A nanobody against FabZ, mutant by mutant

A valine near the start of a helix sits at the heart of our site, with a histidine-bearing loop to one side and a strand edge to the other. It belongs to FabZ from Burkholderiales, the 3-hydroxyacyl-[acyl-carrier-protein] dehydratase of fatty acid synthesis.

The target sequence: MNEPAVHLTRRVAHDHPAFAGHFPGQPLWPGVLLLAEVMEALQAAPALAARLGERPTLAQAKFLAPVGPGDTLVVLLYDEPRGLRFELRRGEVLAASGLLLPEAAA

The starting nanobody: EVQLVESGGGLVQPGRSLTLSCAASGFISRYAIMGWYRQAPGKQRELVAAIFNGIIIQADSVKGRFTISRDNAKNSIYLQMNSLRPEDTALYYCALDQGDVEAIRAGNPDYWGQGTQVTVSS

Here is the predicted structure of the unmutated complex.
Amino acid sequence: MNEPAVHLTRRVAHDHPAFAGHFPGQPLWPGVLLLAEVMEALQAAPALAARLGERPTLAQAKFLAPVGPGDTLVVLLYDEPRGLRFELRRGEVLAASGLLLPEAAA
Amino acid sequence: EVQLVESGGGLVQPGRSLTLSCAASGFISRYAIMGWYRQAPGKQRELVAAIFNGIIIQADSVKGRFTISRDNAKNSIYLQMNSLRPEDTALYYCALDQGDVEAIRAGNPDYWGQGTQVTVSS
């Protein structure tokens, strides 16, 4: 089994600004914000970040469960031959997963 | 409410280039995804490319020929289309979604422009 290159935990603040402006009545993080957390977590793996480049291509993405106020996210990044595979988990629930490819391989 | 204004379409010969532009106005979420779709006569509308925070989604059919870019200060995106082919002939639509990546992939963005025609013909 591959070990993740990055394993981080993030707490979703109850008052995060995205909840008021994006989904009135259902305060959920948008998919773009989930991917922003992936890119932030990538800072912890500089060699992988450098290989991925400034304009990675999103080859695969699945958004399987909502993320809302007070949730705790586990961010897992896997350095694979094709690029970066990511998982975002809320407890045991897989909330999002996908694959980012380096700019040159896109 | 968001408004999208496309420009840059036209009639060009095969092998030539065009740049499409799209400016967005109104309430634009900082999580907004902008992109280009196209619809050829008799075909379904398809995603050409989309961009958010530097991350690119791009159709295989235009890989290596088309490049999407974004100017966040102007809420604008551009599509550089090189090595144009007759099969690229279509009505090109700018689109915006306020942050739902799956909506963009499924062809269901929040907002559509009116489209700009690109015709590649001898």

Every structure and outcome here is a prediction, with no affinity measurement behind it. Numbering runs sequentially along each chain, not by an antibody scheme.

All three binding loops initially meet that valine, target V32: CDR1 through Y31 and I33, CDR2 through F52, and CDR3 through G99 and V101. Mutations are always in the binder, and each mutant is compared with its parent, the best design so far.

We begin with I55->F + Q98->L. In CDR2, I55 rests against target M39, L58 and L100, while Q98 in CDR3 has no lasting partner. The pair is predicted to be strongly deleterious. No reliable pose emerges; the ring may be too bulky, but either mutation could be responsible.

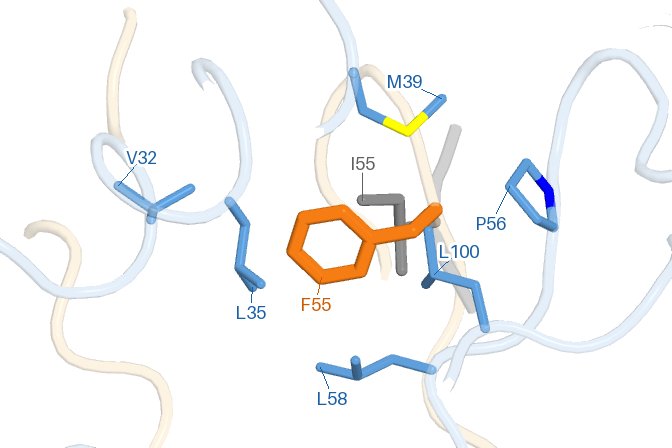
I55->F near target M39, L58 and L100, with the old side chain gray, the new one orange and target residues blue. In every panel, a dashed line is a polar contact in that particular model; a bond that most other predictions lack is treated as absent in the text.

D100->R changes a CDR3 aspartate that makes no consistent target contact. This mutant is a better predicted binder and becomes the parent. R100 lies against target F23, and binder Q98 now meets target H22. Arginine's long, flat-ended cation plausibly suits an aromatic ring.

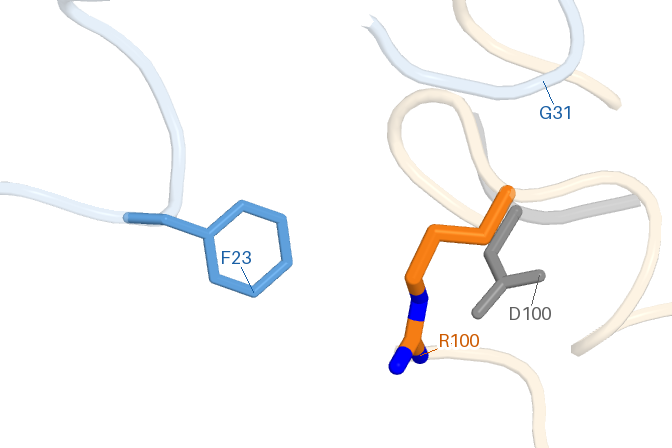
D100->R beside target F23 and G31.

Next comes I56->V + G99->R. In CDR2, I56 leans on target R55 and pairs its backbone with P56 and L58; G99 makes backbone hydrogen bonds with target G31 and V32. The result is a much poorer predicted binder. V56 keeps its pairing but loses R55, while R99 gives up glycine's bonds and touches target F23. Perhaps a side chain at 99 obstructs the close backbone approach.

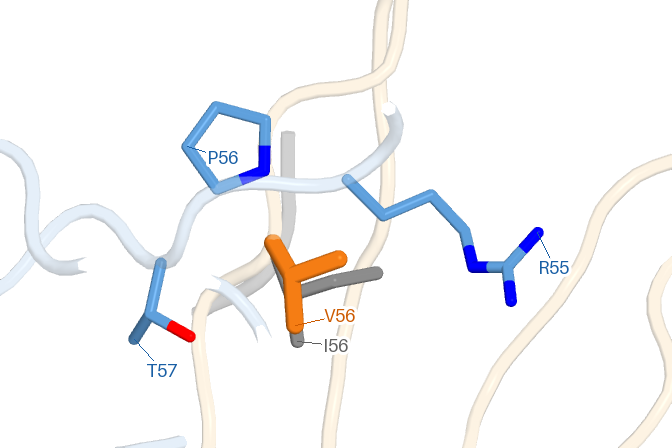
I56->V beside target R55, P56 and T57.

Q98->D + E102->D shortens two CDR3 residues, which touch target H22 and F63 respectively. The combination is predicted to be beneficial, and both are carried forward. D98 hydrogen-bonds to H22 through backbone and side chain, D102 still meets F63, and binder Y31 trades target P30 for H22. The new bonds are a likely reason, though neither mutation is tested alone.

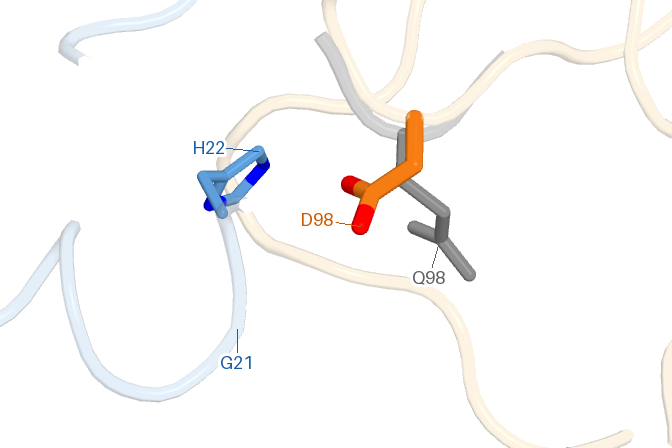
Q98->D beside target G21 and H22.

Now take I55->F + V101->D. I55 sits among target L35, M39 and L58, and V101 covers target G31, V32 and F63. We get a far poorer predicted binder, with no dependable placement on the target. Crowding at 55 and burying a charge at 101 are both plausible causes.

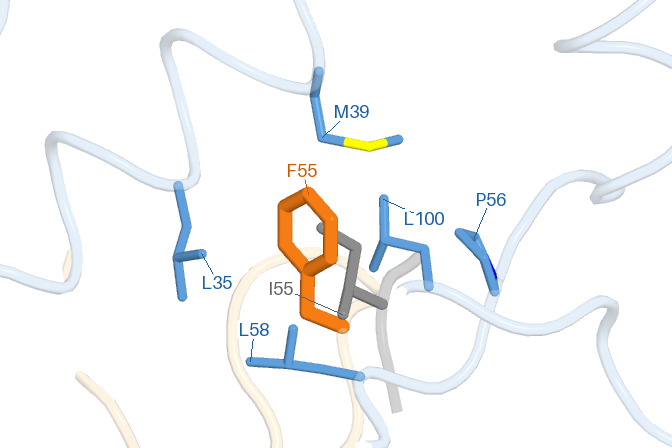
I55->F among target L35, M39, L58 and L100.

Y31->L + G99->L replaces the tyrosine lying on target A18, H22 and L33, and the glycine bonded to target G31 and V32. Together they are predicted to be strongly deleterious. The complex has no trustworthy pose, so we can only suspect the missing ring, the added bulk at 99, or both.

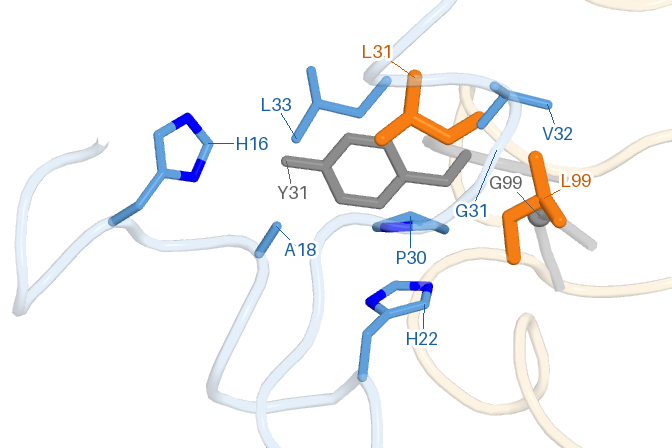
Y31->L + G99->L laid onto the parent's pose, near target A18, H22, G31 and V32.

F52->I + G54->S falls within CDR2, where F52 contacts target V32 and L35, and G54 grazes target E54, R55 and P56. This is a better predicted binder, and our new parent. I52 keeps both partners and S54 remains peripheral, while binder I55 gains target L100 and binder V101 shifts from V32 to L35. A smaller residue at 52 may let its neighbours settle, although serine could contribute.

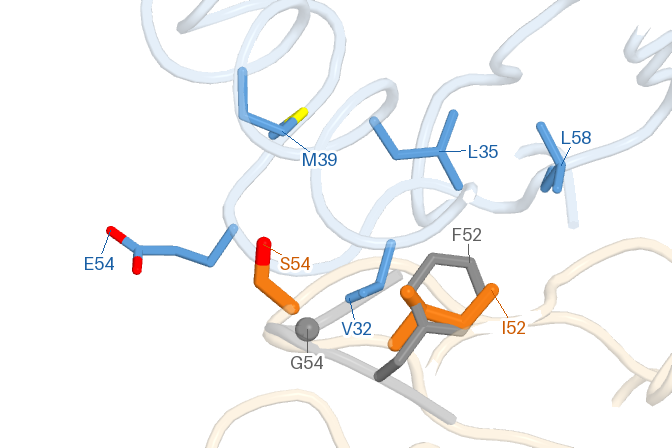
F52->I + G54->S near target V32, L35, M39 and E54.

I52->V trims one carbon from the side chain touching target V32 and L35. It is predicted to be neutral, so the parent stays. V52 retains only V32, and binder D98 packs less against target H22. Apparently a small branched residue serves here even without reaching L35.

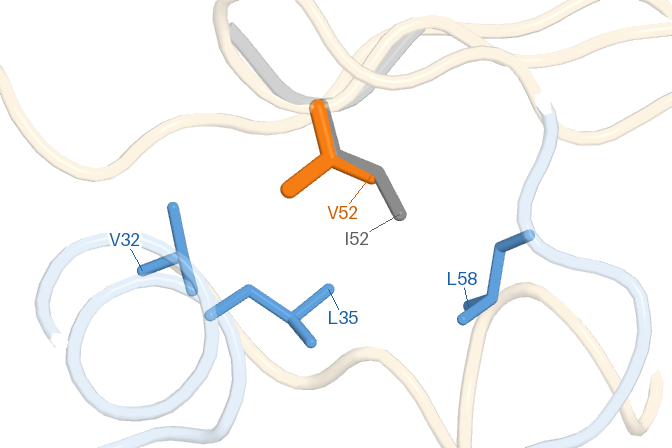
I52->V beside target V32, L35 and L58.

Consider D98->N + G99->Y, at residues hydrogen-bonded respectively to target H22 and to G31 and V32. The mutant is a much poorer predicted binder. Y99 finds target G21, H22 and P30 but loses the G31 bond; N98 leaves H22, and binder R100 leaves target F23. The ring probably displaces the loop, though the lost charge may also matter.

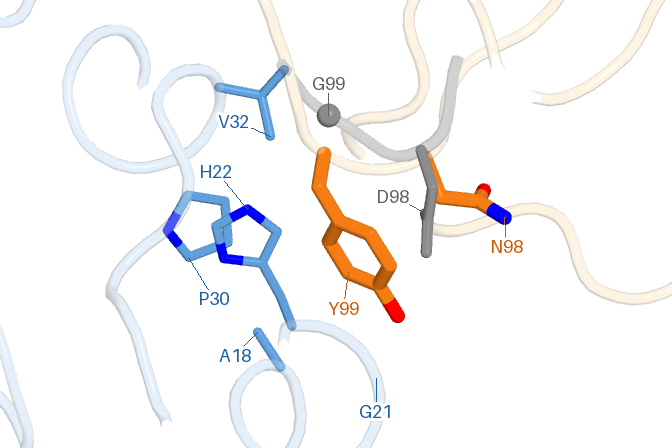
D98->N + G99->Y near target G21, H22, P30 and V32.

Y31->P + I56->R spans two loops. Y31 now bonds to the backbone of target A18 and covers A18, H22, V32 and L33, while I56 leans on target R55. The change is predicted to be deleterious. P31 merely brushes V32, binder D98 loses part of its hold on H22, and R56 puts a positive charge near R55. Lost packing and repulsion could each contribute.

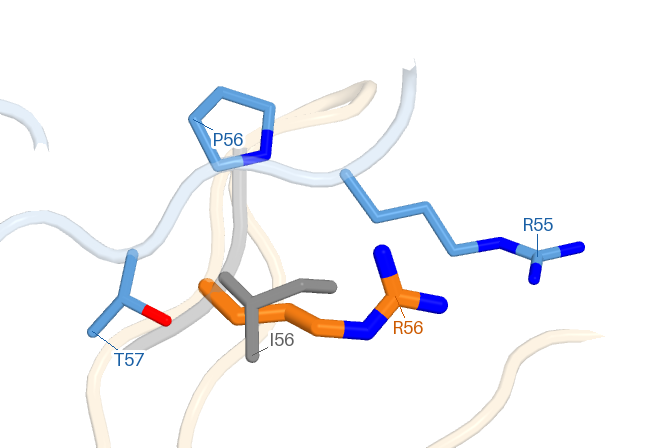
I56->R beside target R55, P56 and T57.

With I52->F + A106->S, we alter the isoleucine on target V32 and L35 and a CDR3 alanine without a regular partner. A poorer predicted binder results. F52 touches only V32, and binder I55 loses target L58 and L100. Since S106 also lacks a partner, the ring is the likelier cause.

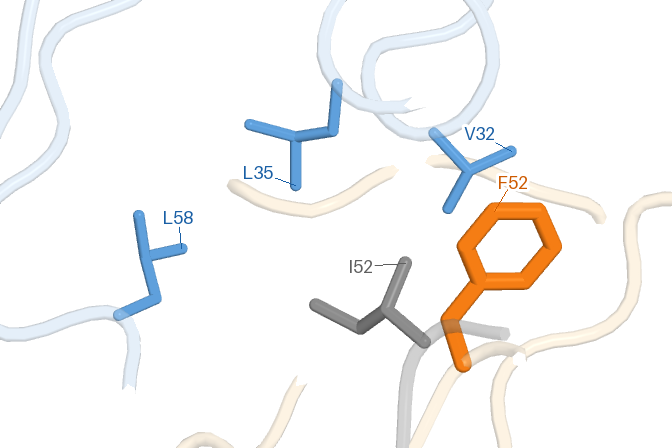
I52->F beside target V32, L35 and L58.

Y31->S changes only the tyrosine spanning target A18, H22, V32 and L33. It is predicted to be deleterious. Serine just skims V32 and L33 and makes no bond to A18, suggesting that a hydroxyl needs the ring's reach and surface to be useful here.

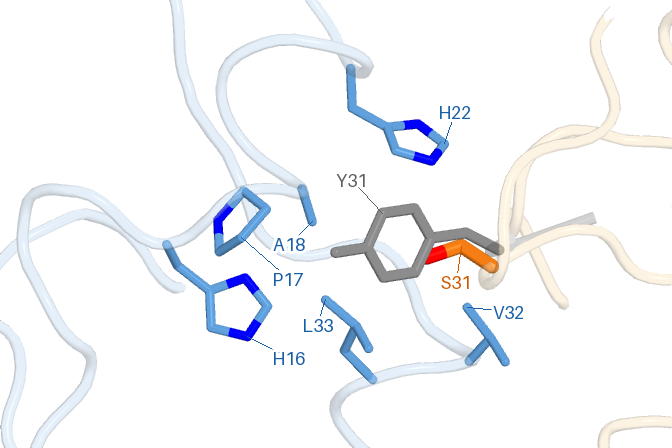
Y31->S near target A18, H22, V32 and L33.

D102->T replaces an aspartate that now only grazes target F63. This mutant is a far poorer predicted binder. T102 rests on F63, but binder Y31 loses target H22, D98 loses its backbone bond to that histidine, and V101 loses target L35. The acid may help shape CDR3, although the contacts hardly explain so large an effect.

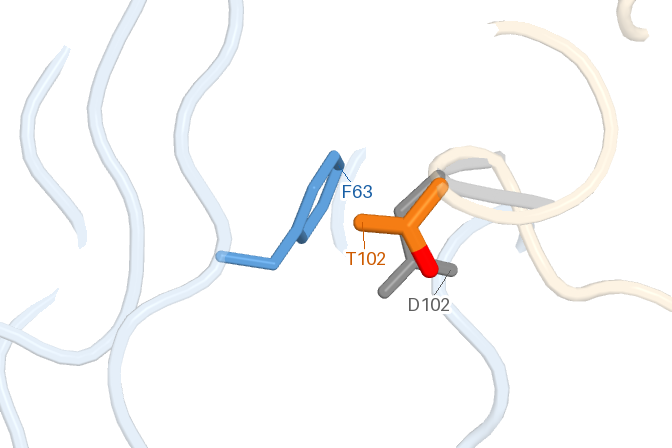
D102->T beside target F63.

In S29->G + V101->I, the CDR1 serine lightly touches target H22, and the valine lies on target G31, L35 and F63. The pair is predicted to be deleterious. G29 has no stable contact, yet I101 adds target V32, and binder R105 bonds to the backbone of target L58. These gains leave the outcome unexplained; crowding or a looser CDR1 is possible.

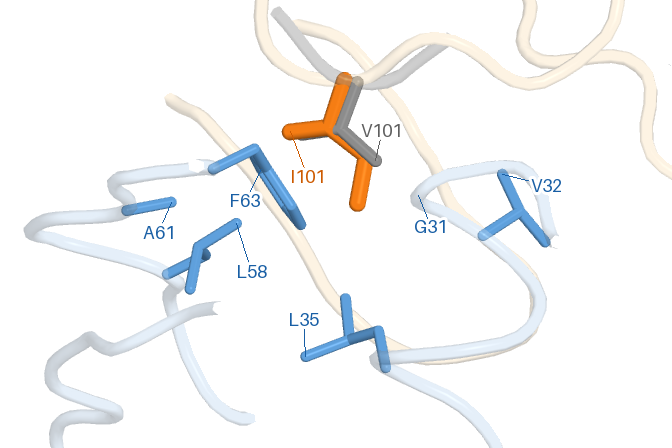
V101->I among target G31, V32, L35 and F63.

I56->W + R105->Y replaces the isoleucine on target R55 and a CDR3 arginine skimming target L58 through A61. It gives a poorer predicted binder. W56 keeps the backbone pairing and adds hydrogen bonds to target R55 and T57, while Y105 rests on L58. Again, the contacts do not account for the result.

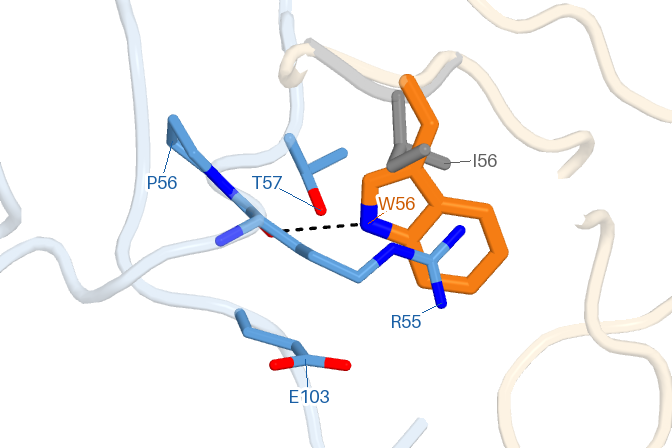
I56->W beside target R55, P56 and T57.

S29->G + I55->V shrinks the serine near target H22 and the isoleucine among target L35, M39, L58 and L100. This is predicted to be deleterious. G29 has no lasting partner, and binder V55 and V101 both lose L35. Valine may underfill the patch, but the glycine could equally be responsible.

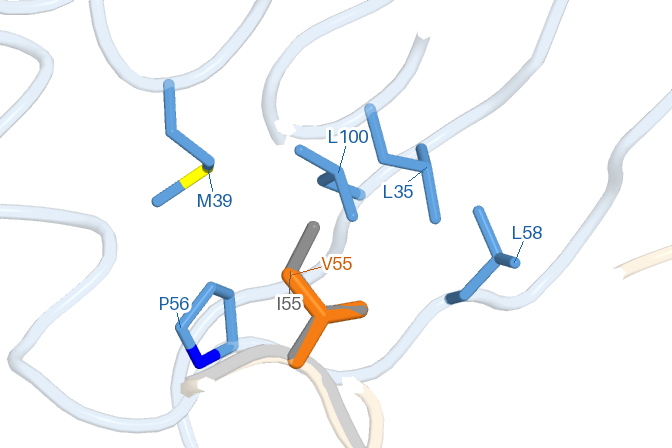
I55->V among target L35, M39, L58 and L100.

I33->V + I56->E changes isoleucines touching target V32 and R55 respectively. The mutant is a much poorer predicted binder. Yet V33 keeps V32, and E56 retains its backbone pairing and forms a salt bridge with R55. The contacts offer no explanation, though stripping water from glutamate may cost more than the bridge returns.

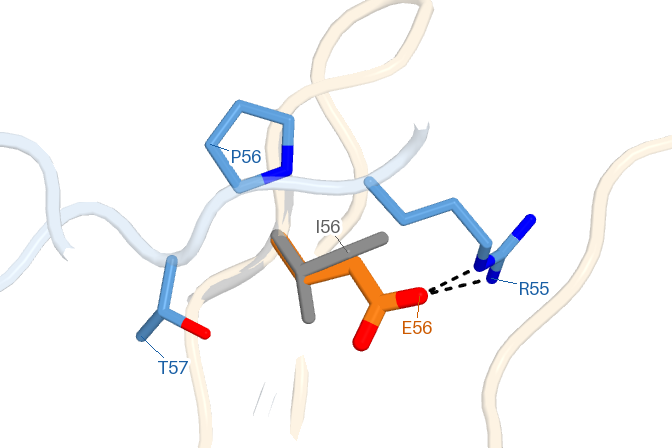
I56->E beside target R55, P56 and T57.

The best design therefore carries F52->I + G54->S + Q98->D + D100->R + E102->D. It is a far better predicted binder than the start, with a confidently modelled interface.

Its sequence: EVQLVESGGGLVQPGRSLTLSCAASGFISRYAIMGWYRQAPGKQRELVAAIINSIIIQADSVKGRFTISRDNAKNSIYLQMNSLRPEDTALYYCALDDGRVDAIRAGNPDYWGQGTQVTVSS

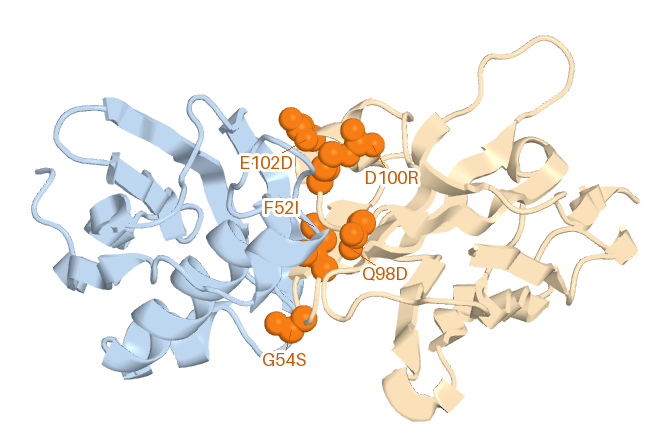
The final complex, with the target pale blue, the binder pale orange and side chains that differ from the start as orange spheres.

So what does this target want? Around its H22 and F23, the predictions favor a binder with tyrosine at 31, a hydrogen-bonding aspartate at 98 and arginine at 100, with glycine at 99 meeting the target backbone at G31 and V32. Over the hydrophobic surface they favor medium, branched side chains: isoleucine at binder positions 33 and 55, isoleucine or valine at 52, and valine at 101. They also favor binder I56 along the target's strand edge, and aspartate over threonine at 102.

They argue against removing the ring at 31 and, on the less certain evidence of paired mutations, against bulk at 99, rings at 52 or 55, a charge at 101, and charged or very large residues at 56. Extra contacts, even a salt bridge, do not by themselves make a better predicted binder.